Biochemist: How does a binder hold a patch of greasy side chains interspersed with charged ones? That is the problem posed by this type II toxin-antitoxin system death-on-curing family toxin from an Acidobacteriota bacterium.

Target: MAEFSYVTVAEAMEMHRLLIDEFGGMHGLRDRGLLEAAIYRPQNGYYDDLIHEAAALMESMAKNHAFLDGNKRISFAVTDTFLRLNGQYLEVEPLTAHQFITNAIGKREFRVRQIREWLSGIAQPVRE

Starting binder: MSEEEKEKEKEYEKEEKEFKKEAEEAEKEFKELIKKAPGGEKAKLKRLLNLVLGLLYSMAPIVWYFQND

Co-folded model of the target and the binder:
Amino acid sequence: MAEFSYVTVAEAMEMHRLLIDEFGGMHGLRDRGLLEAAIYRPQNGYYDDLIHEAAALMESMAKNHAFLDGNKRISFAVTDTFLRLNGQYLEVEPLTAHQFITNAIGKREFRVRQIREWLSGIAQPVRE
Amino acid sequence: MSEEEKEKEKEYEKEEKEFKKEAEEAEKEFKELIKKAPGGEKAKLKRLLNLVLGLLYSMAPIVWYFQND
Repeated sequence: MAEFSYVTVAEAMEMHRLLIDEFGGMHGLRDRGLLEAAIYRPQNGYYDDLIHEAAALMESMAKNHAFLDGNKRISFAVTDTFLRLNGQYLEVEPLTAHQFITNAIGKREFRVRQIREWLSGIAQPVRE
Repeated sequence: MSEEEKEKEKEYEKEEKEFKKEAEEAEKEFKELIKKAPGGEKAKLKRLLNLVLGLLYSMAPIVWYFQND
């Protein structure tokens, strides 16, 4: 049984609301079930480690289209938060993150395996 | 890169620094609160700090390119 700390549906909704408030777009869920599917995916027992779970979370949060707007924004934020709850964080230059995500989506390579490889290269332990 | 693109890049870098500064300040304040809190409250404060940091540090990349999904 995994002992990781997980972002909840309620937390993801609140984070999304704040990102839309700050950066614009339409508030709201298109489908709560799609959000739940994304949030619970890392917890289904299929994934090998923390980074693998984070990759699954990121893919589903971005692609399930649970929100009206801001699905990419929340996918990055929830993934970084998930890692921070478990002692890691994403250390990456914003332009580099933009380039990876844009290129991977454009090439239809924004999938768990490719995301896992990318996160493995930028995840760092939180210093206490 | 055009002169217009260079100017936007400088604006984005400035906003990035502002969000990172806010995150660093929040972390400092929360760590003081956590240090002083009763044991039962420490876990809640640590979780809240991680949510705030995840949000604030994500805002820097979002300034650049996620403004319209």

Structural biologist: The binder lays its second helix across the patch, with some help from its first. All structures and binding effects here are model predictions, and experiments might show otherwise.

Biochemist: What does the first step, Y57→L/A60→Y/Y65→N/F66→W on the binder's second helix, do?

Structural biologist: It is predicted to weaken binding greatly. Originally, Y57 lies against target R84, Y65 against target H98, and F66 against target K72, R73 and I101. The variant has no reliable placement, so its contacts are unknown.

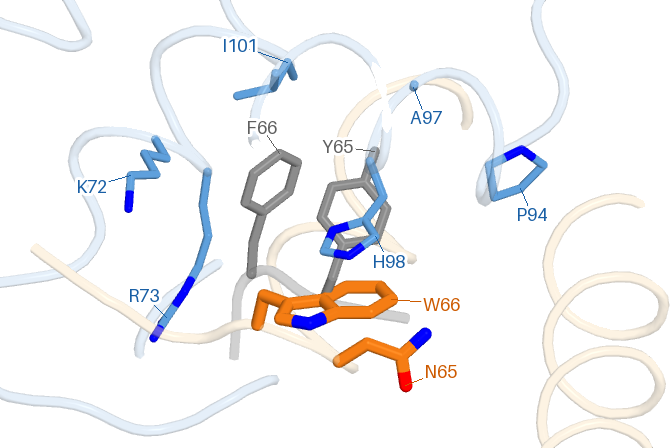
F66→W and Y65→N, laid onto the earlier pose near target K72, R73, H98 and I101, with old side chains gray, new ones orange and target residues blue. Each close-up shows one of several predicted models, with close polar atoms joined by dashes; some don't hold up in repeat predictions, and the text doesn't count them.

Biochemist: And E16→V/F19→W/L51→Q/L53→F, spanning both helices?

Structural biologist: Much less likely to bind, by the model, with no dependable pose. L51 starts against target E11 and T81, and F19 against target E22 and F23. Added polarity or bulk may fit poorly there.

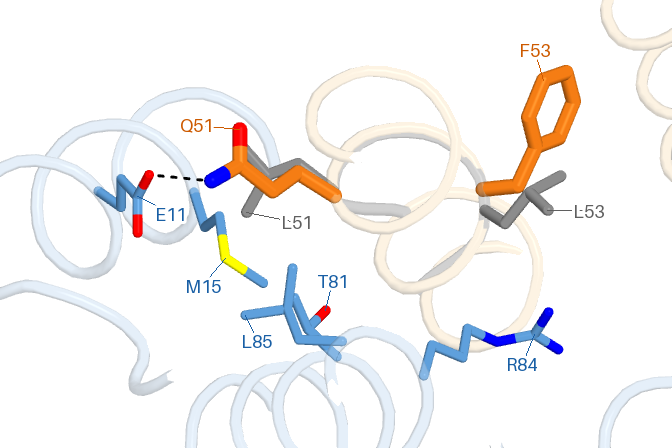
L51→Q and L53→F near target E11, T81 and R84.

Biochemist: What about R47→H/Y65→F, both on the second helix?

Structural biologist: That is predicted to strengthen binding, and becomes the working design. H47 trades arginine's salt bridge with target E11 for a hydrogen bond, loses the bond to target Y6's backbone, and still touches target L85. F65 adds target F76, A97 and I101 to its H98 contact. Dropping the hydroxyl may suit those nonpolar neighbors, though either swap could be responsible.

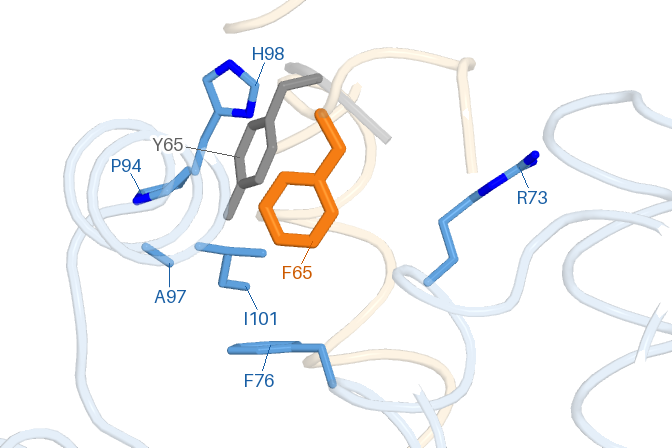
Y65→F among target F76, A97, H98 and I101.

Biochemist: Next, F19→Y/L51→F/F65→R?

Structural biologist: Expect a far weaker binder, one the model cannot place with confidence. Arginine puts a charge where F65 meets largely hydrophobic target residues, a plausible cost, but the other swaps may contribute.

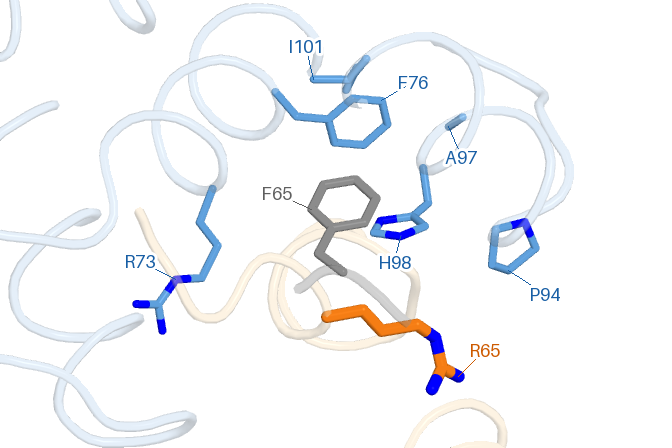
F65→R near target F76, H98 and I101.

Biochemist: How does N50→Y/L55→F/N68→Y fare?

Structural biologist: It is predicted to diminish binding sharply. Y50 still meets target R84 and L85, and F55 target L18 and L19, so the rings gain no partners. In the binder's tail, Y68 loses a backbone hydrogen bond to target K72.

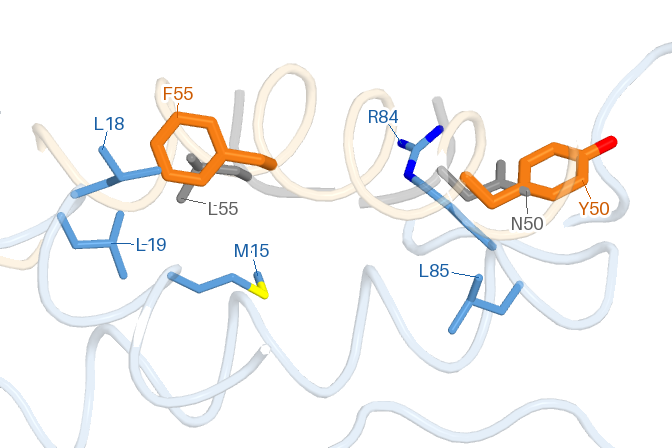
L55→F and N50→Y near target L18, L19, R84 and L85.

Biochemist: And E11→K/P61→V/W64→Y?

Structural biologist: This is predicted to boost binding greatly, and all three swaps carry forward. The contacts don't explain it. Binder position 11, on the first helix, makes no lasting contact, V61 keeps target F76 and P94, Y64 keeps target P94, and binder F65 loses target F76. Replacing proline restores a backbone NH, which might steady the second helix.

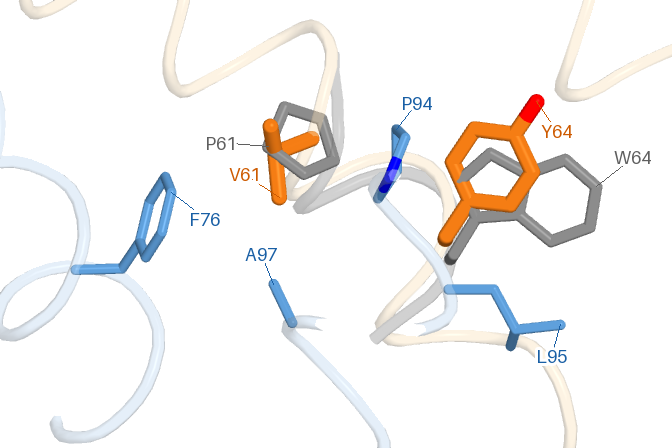
P61→V and W64→Y near target F76 and P94.

Biochemist: What of F19→H/L53→Q/S58→H?

Structural biologist: By the model, it is far less likely to bind, and its position is uncertain. The binder's small S58 sits against target F76 and A77, where histidine may lack room.

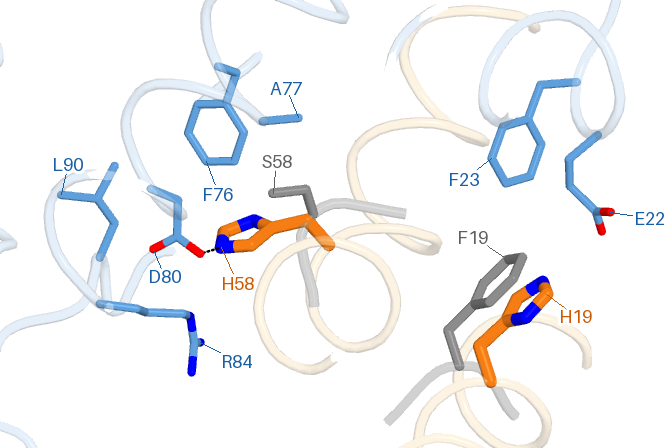
S58→H and F19→H near target E22, F23, F76 and A77.

Biochemist: Then F19→M/N50→H/G54→N/F66→L?

Structural biologist: These are predicted to be very harmful, and no trustworthy pose emerges. G54, in the second helix, grazes target D80, T81 and R84, so a side chain might crowd them. The rings facing target F23 and R73 also disappear.

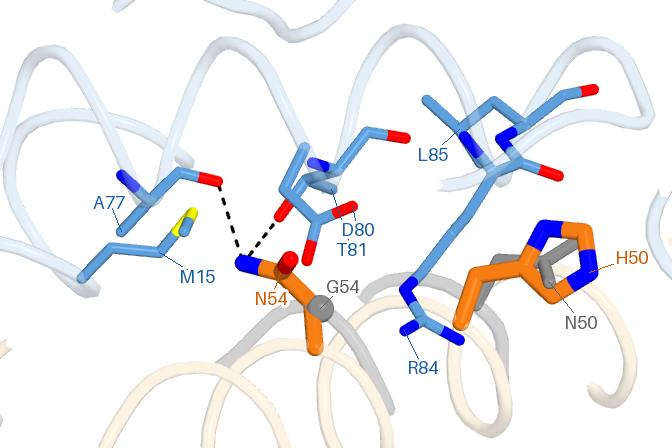
G54→N and N50→H near target D80, T81, R84 and L85.

Biochemist: What happens with H47→V/V63→G?

Structural biologist: Binding is predicted to weaken. Valine cannot keep histidine's hydrogen bond to target E11 and only brushes target L85. Glycine nearly loses the contact with target F23, and may loosen the helix too.

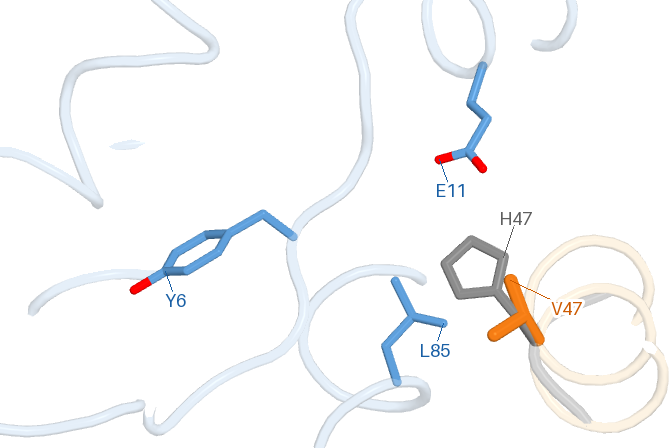
H47→V near target Y6, E11 and L85.

Biochemist: And S58→H/A60→V/F66→I?

Structural biologist: That is expected to be a much weaker binder, without a credible pose. Histidine again replaces the serine facing target F76 and A77, consistent with crowding. Still, F66's contact with target R73 is also at stake.

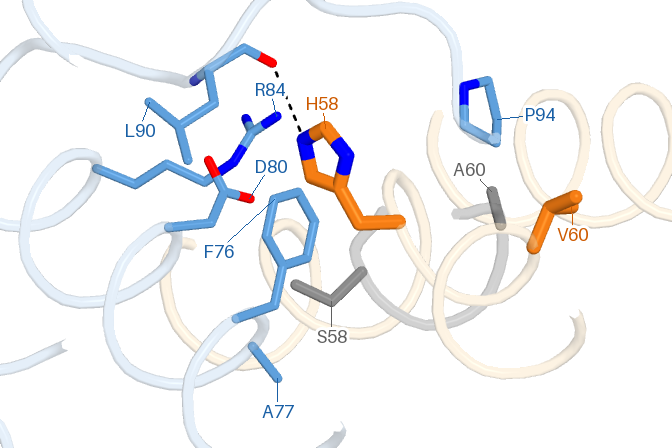
S58→H and A60→V near target F76, A77 and P94.

Biochemist: How about E16→I/Y57→Q/M59→W?

Structural biologist: The set is predicted to diminish binding severely, leaving the arrangement unresolved. Flexible M59 fits among target L18, L19, E22 and F23, which rigid tryptophan may be unable to do. The ring beside target R84 goes as well.

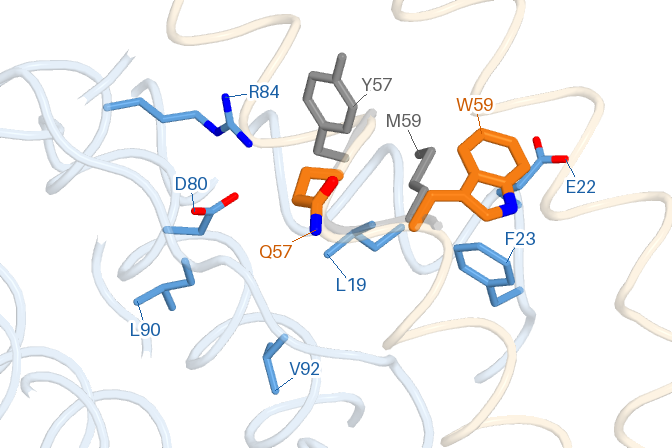
M59→W and Y57→Q near target L19, E22, F23 and R84.

Biochemist: What follows from N50→W/M59→L/I62→Q/F65→N?

Structural biologist: Binding is predicted to weaken greatly, despite new hydrogen bonds from Q62 to target R73's backbone and from N65 to target H98. W50 reaches target V126, but L59 loses target L18, Q62 loses target L19, and binder F19 and V63 leave target F23. The gains apparently cannot replace that hydrophobic contact.

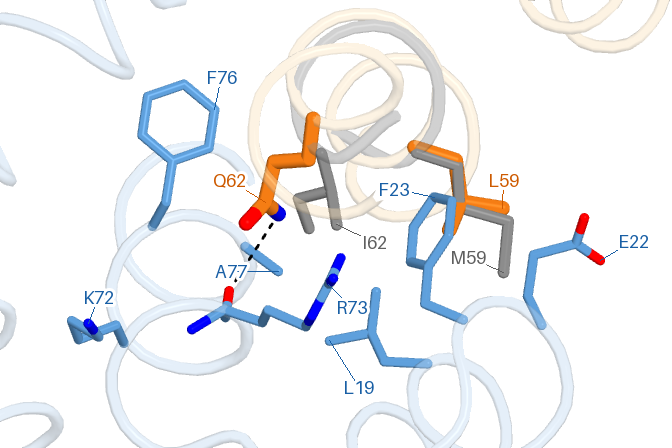
I62→Q and M59→L near target L19, F23, R73 and F76.

Biochemist: And M59→L/A60→Y/F65→T/Q67→Y?

Structural biologist: It is much less likely to bind, by the model. Y60 gains a hydrogen bond to target E93, but L59 gives up target L18 and E22, and T65 scarcely reaches target H98. Position 67 has no stable contact before or after.

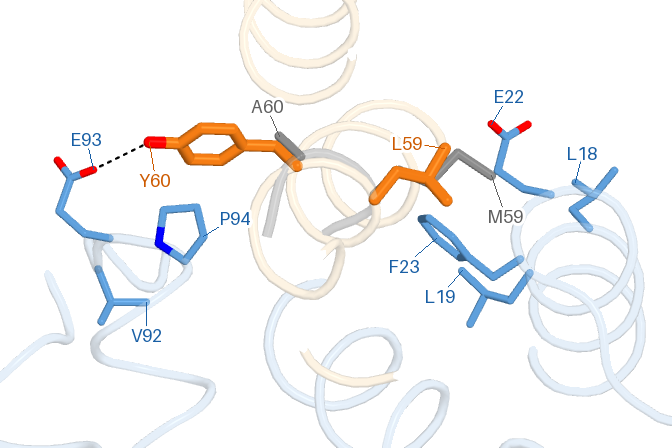
M59→L and A60→Y near target L18, E22, E93 and P94.

Biochemist: What about P38→E/K44→A/N50→P/F65→Y?

Structural biologist: Together they are predicted to be highly harmful, with no convincing placement. Loop residue P38 and helical K44 have no regular target partners. Proline at 50 could distort the helix beside target R84 and L85, so the restored hydroxyl at 65 needn't be the cause.

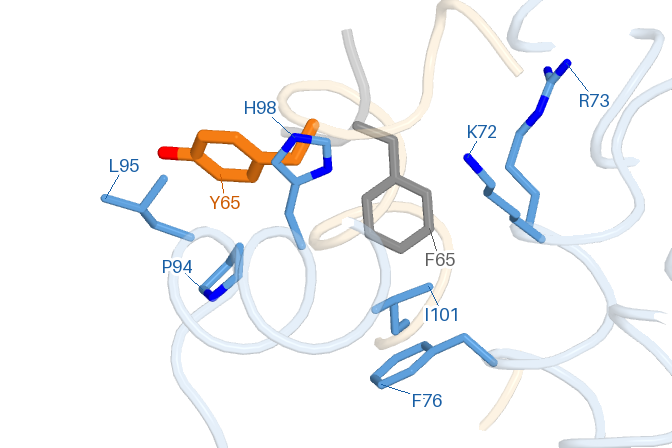
F65→Y near target F76, H98 and I101.

Biochemist: And N50→I/Y57→E/V61→L?

Structural biologist: This one is expected to be a weaker binder. All three positions keep their partners, so the contacts leave the reason open. E57 touches target R84 but shows no salt bridge, despite the opposite charges.

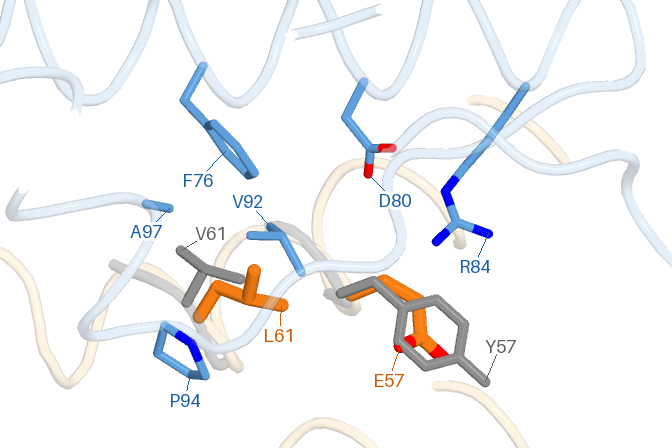
V61→L and Y57→E near target F76, R84 and P94.

Biochemist: How does E16→K/H47→Y/M59→Q/F66→M do?

Structural biologist: It is predicted to weaken binding substantially. K16 rests against target P94 and Y47 keeps the hydrogen bond to target E11. However, Q59 loses target L18 and E22, M66 moves from target R73 to H98, and binder V61 loses target P94. Polar glutamine may suit the leucine patch poorly.

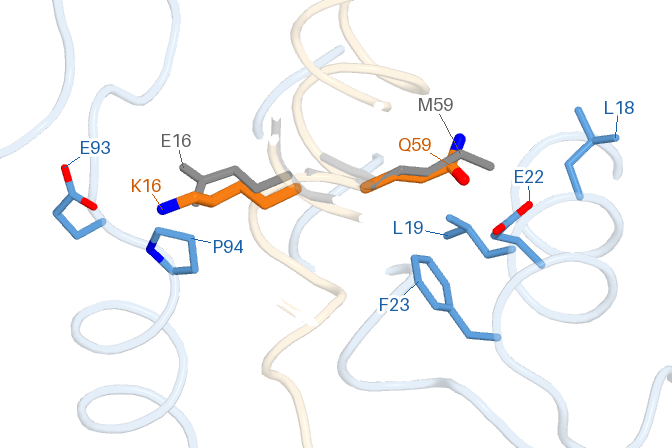
M59→Q and E16→K near target L18, L19, E22 and P94.

Biochemist: And F30→L/P38→D/Y64→W/Q67→Y?

Structural biologist: These are predicted to be helpful, and are kept. Binder positions 30, on the first helix, and 38 remain without steady contacts. W64 extends from target P94 to L95, Y67 also meets target L95, and binder F65 gains a backbone hydrogen bond to target H98. Covering that leucine may help, although Y67 made no such contact in the earlier variant, so its neighbors probably matter.

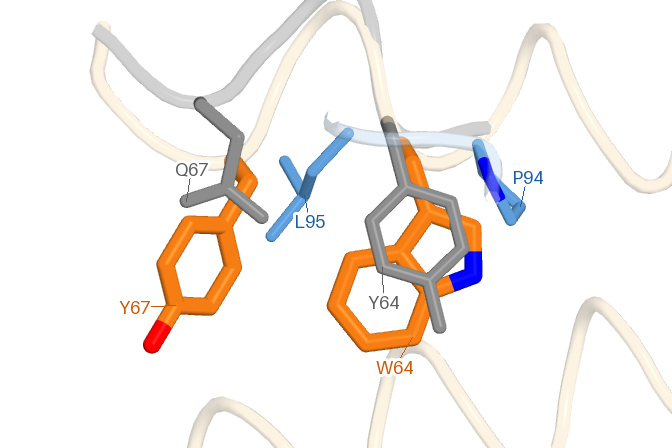
Y64→W and Q67→Y near target P94 and L95.

Biochemist: Which design comes out best overall?

Structural biologist: That last one, confidently placed and expected to be a far stronger binder than the start. It carries E11→K/F30→L/P38→D/R47→H/P61→V/Y65→F/Q67→Y, with tryptophan back at 64.

Final binder: MSEEEKEKEKKYEKEEKEFKKEAEEAEKELKELIKKADGGEKAKLKHLLNLVLGLLYSMAVIVWFFYND

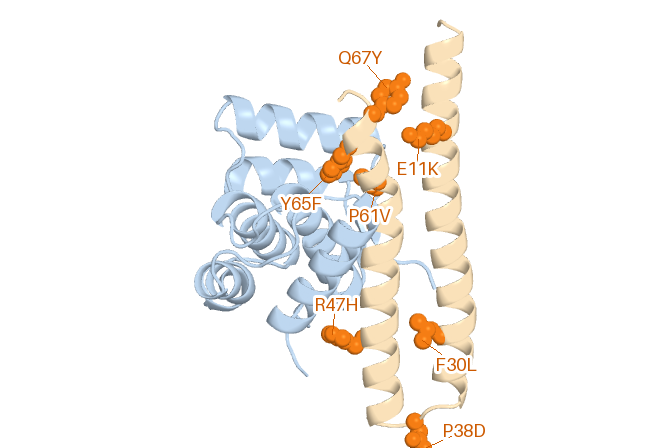
The whole final complex, with the target pale blue, the binder pale orange and side chains differing from the start as orange spheres.

Biochemist: So what does this target want?

Structural biologist: The predictions favor a continuous, mostly hydrophobic helix face. Binder L55, M59, I62 and V63, assisted by F19, cover target M15, L18, L19 and F23, with methionine reaching farther than leucine or glutamine. V61 meets target F76 and P94. Aromatics at binder 64 to 67 cover target P94, L95, H98 and R73. Binder H47 supplies a hydrogen bond to target E11, while N50 and Y57 lie against target R84.

Since the swaps come in groups, the cautions are inferences. The predictions favor keeping binder 54 and 58 small, and avoiding bulky rings at 55 and 59, polar replacements at 59, 62 and 65, and proline within the contact helix.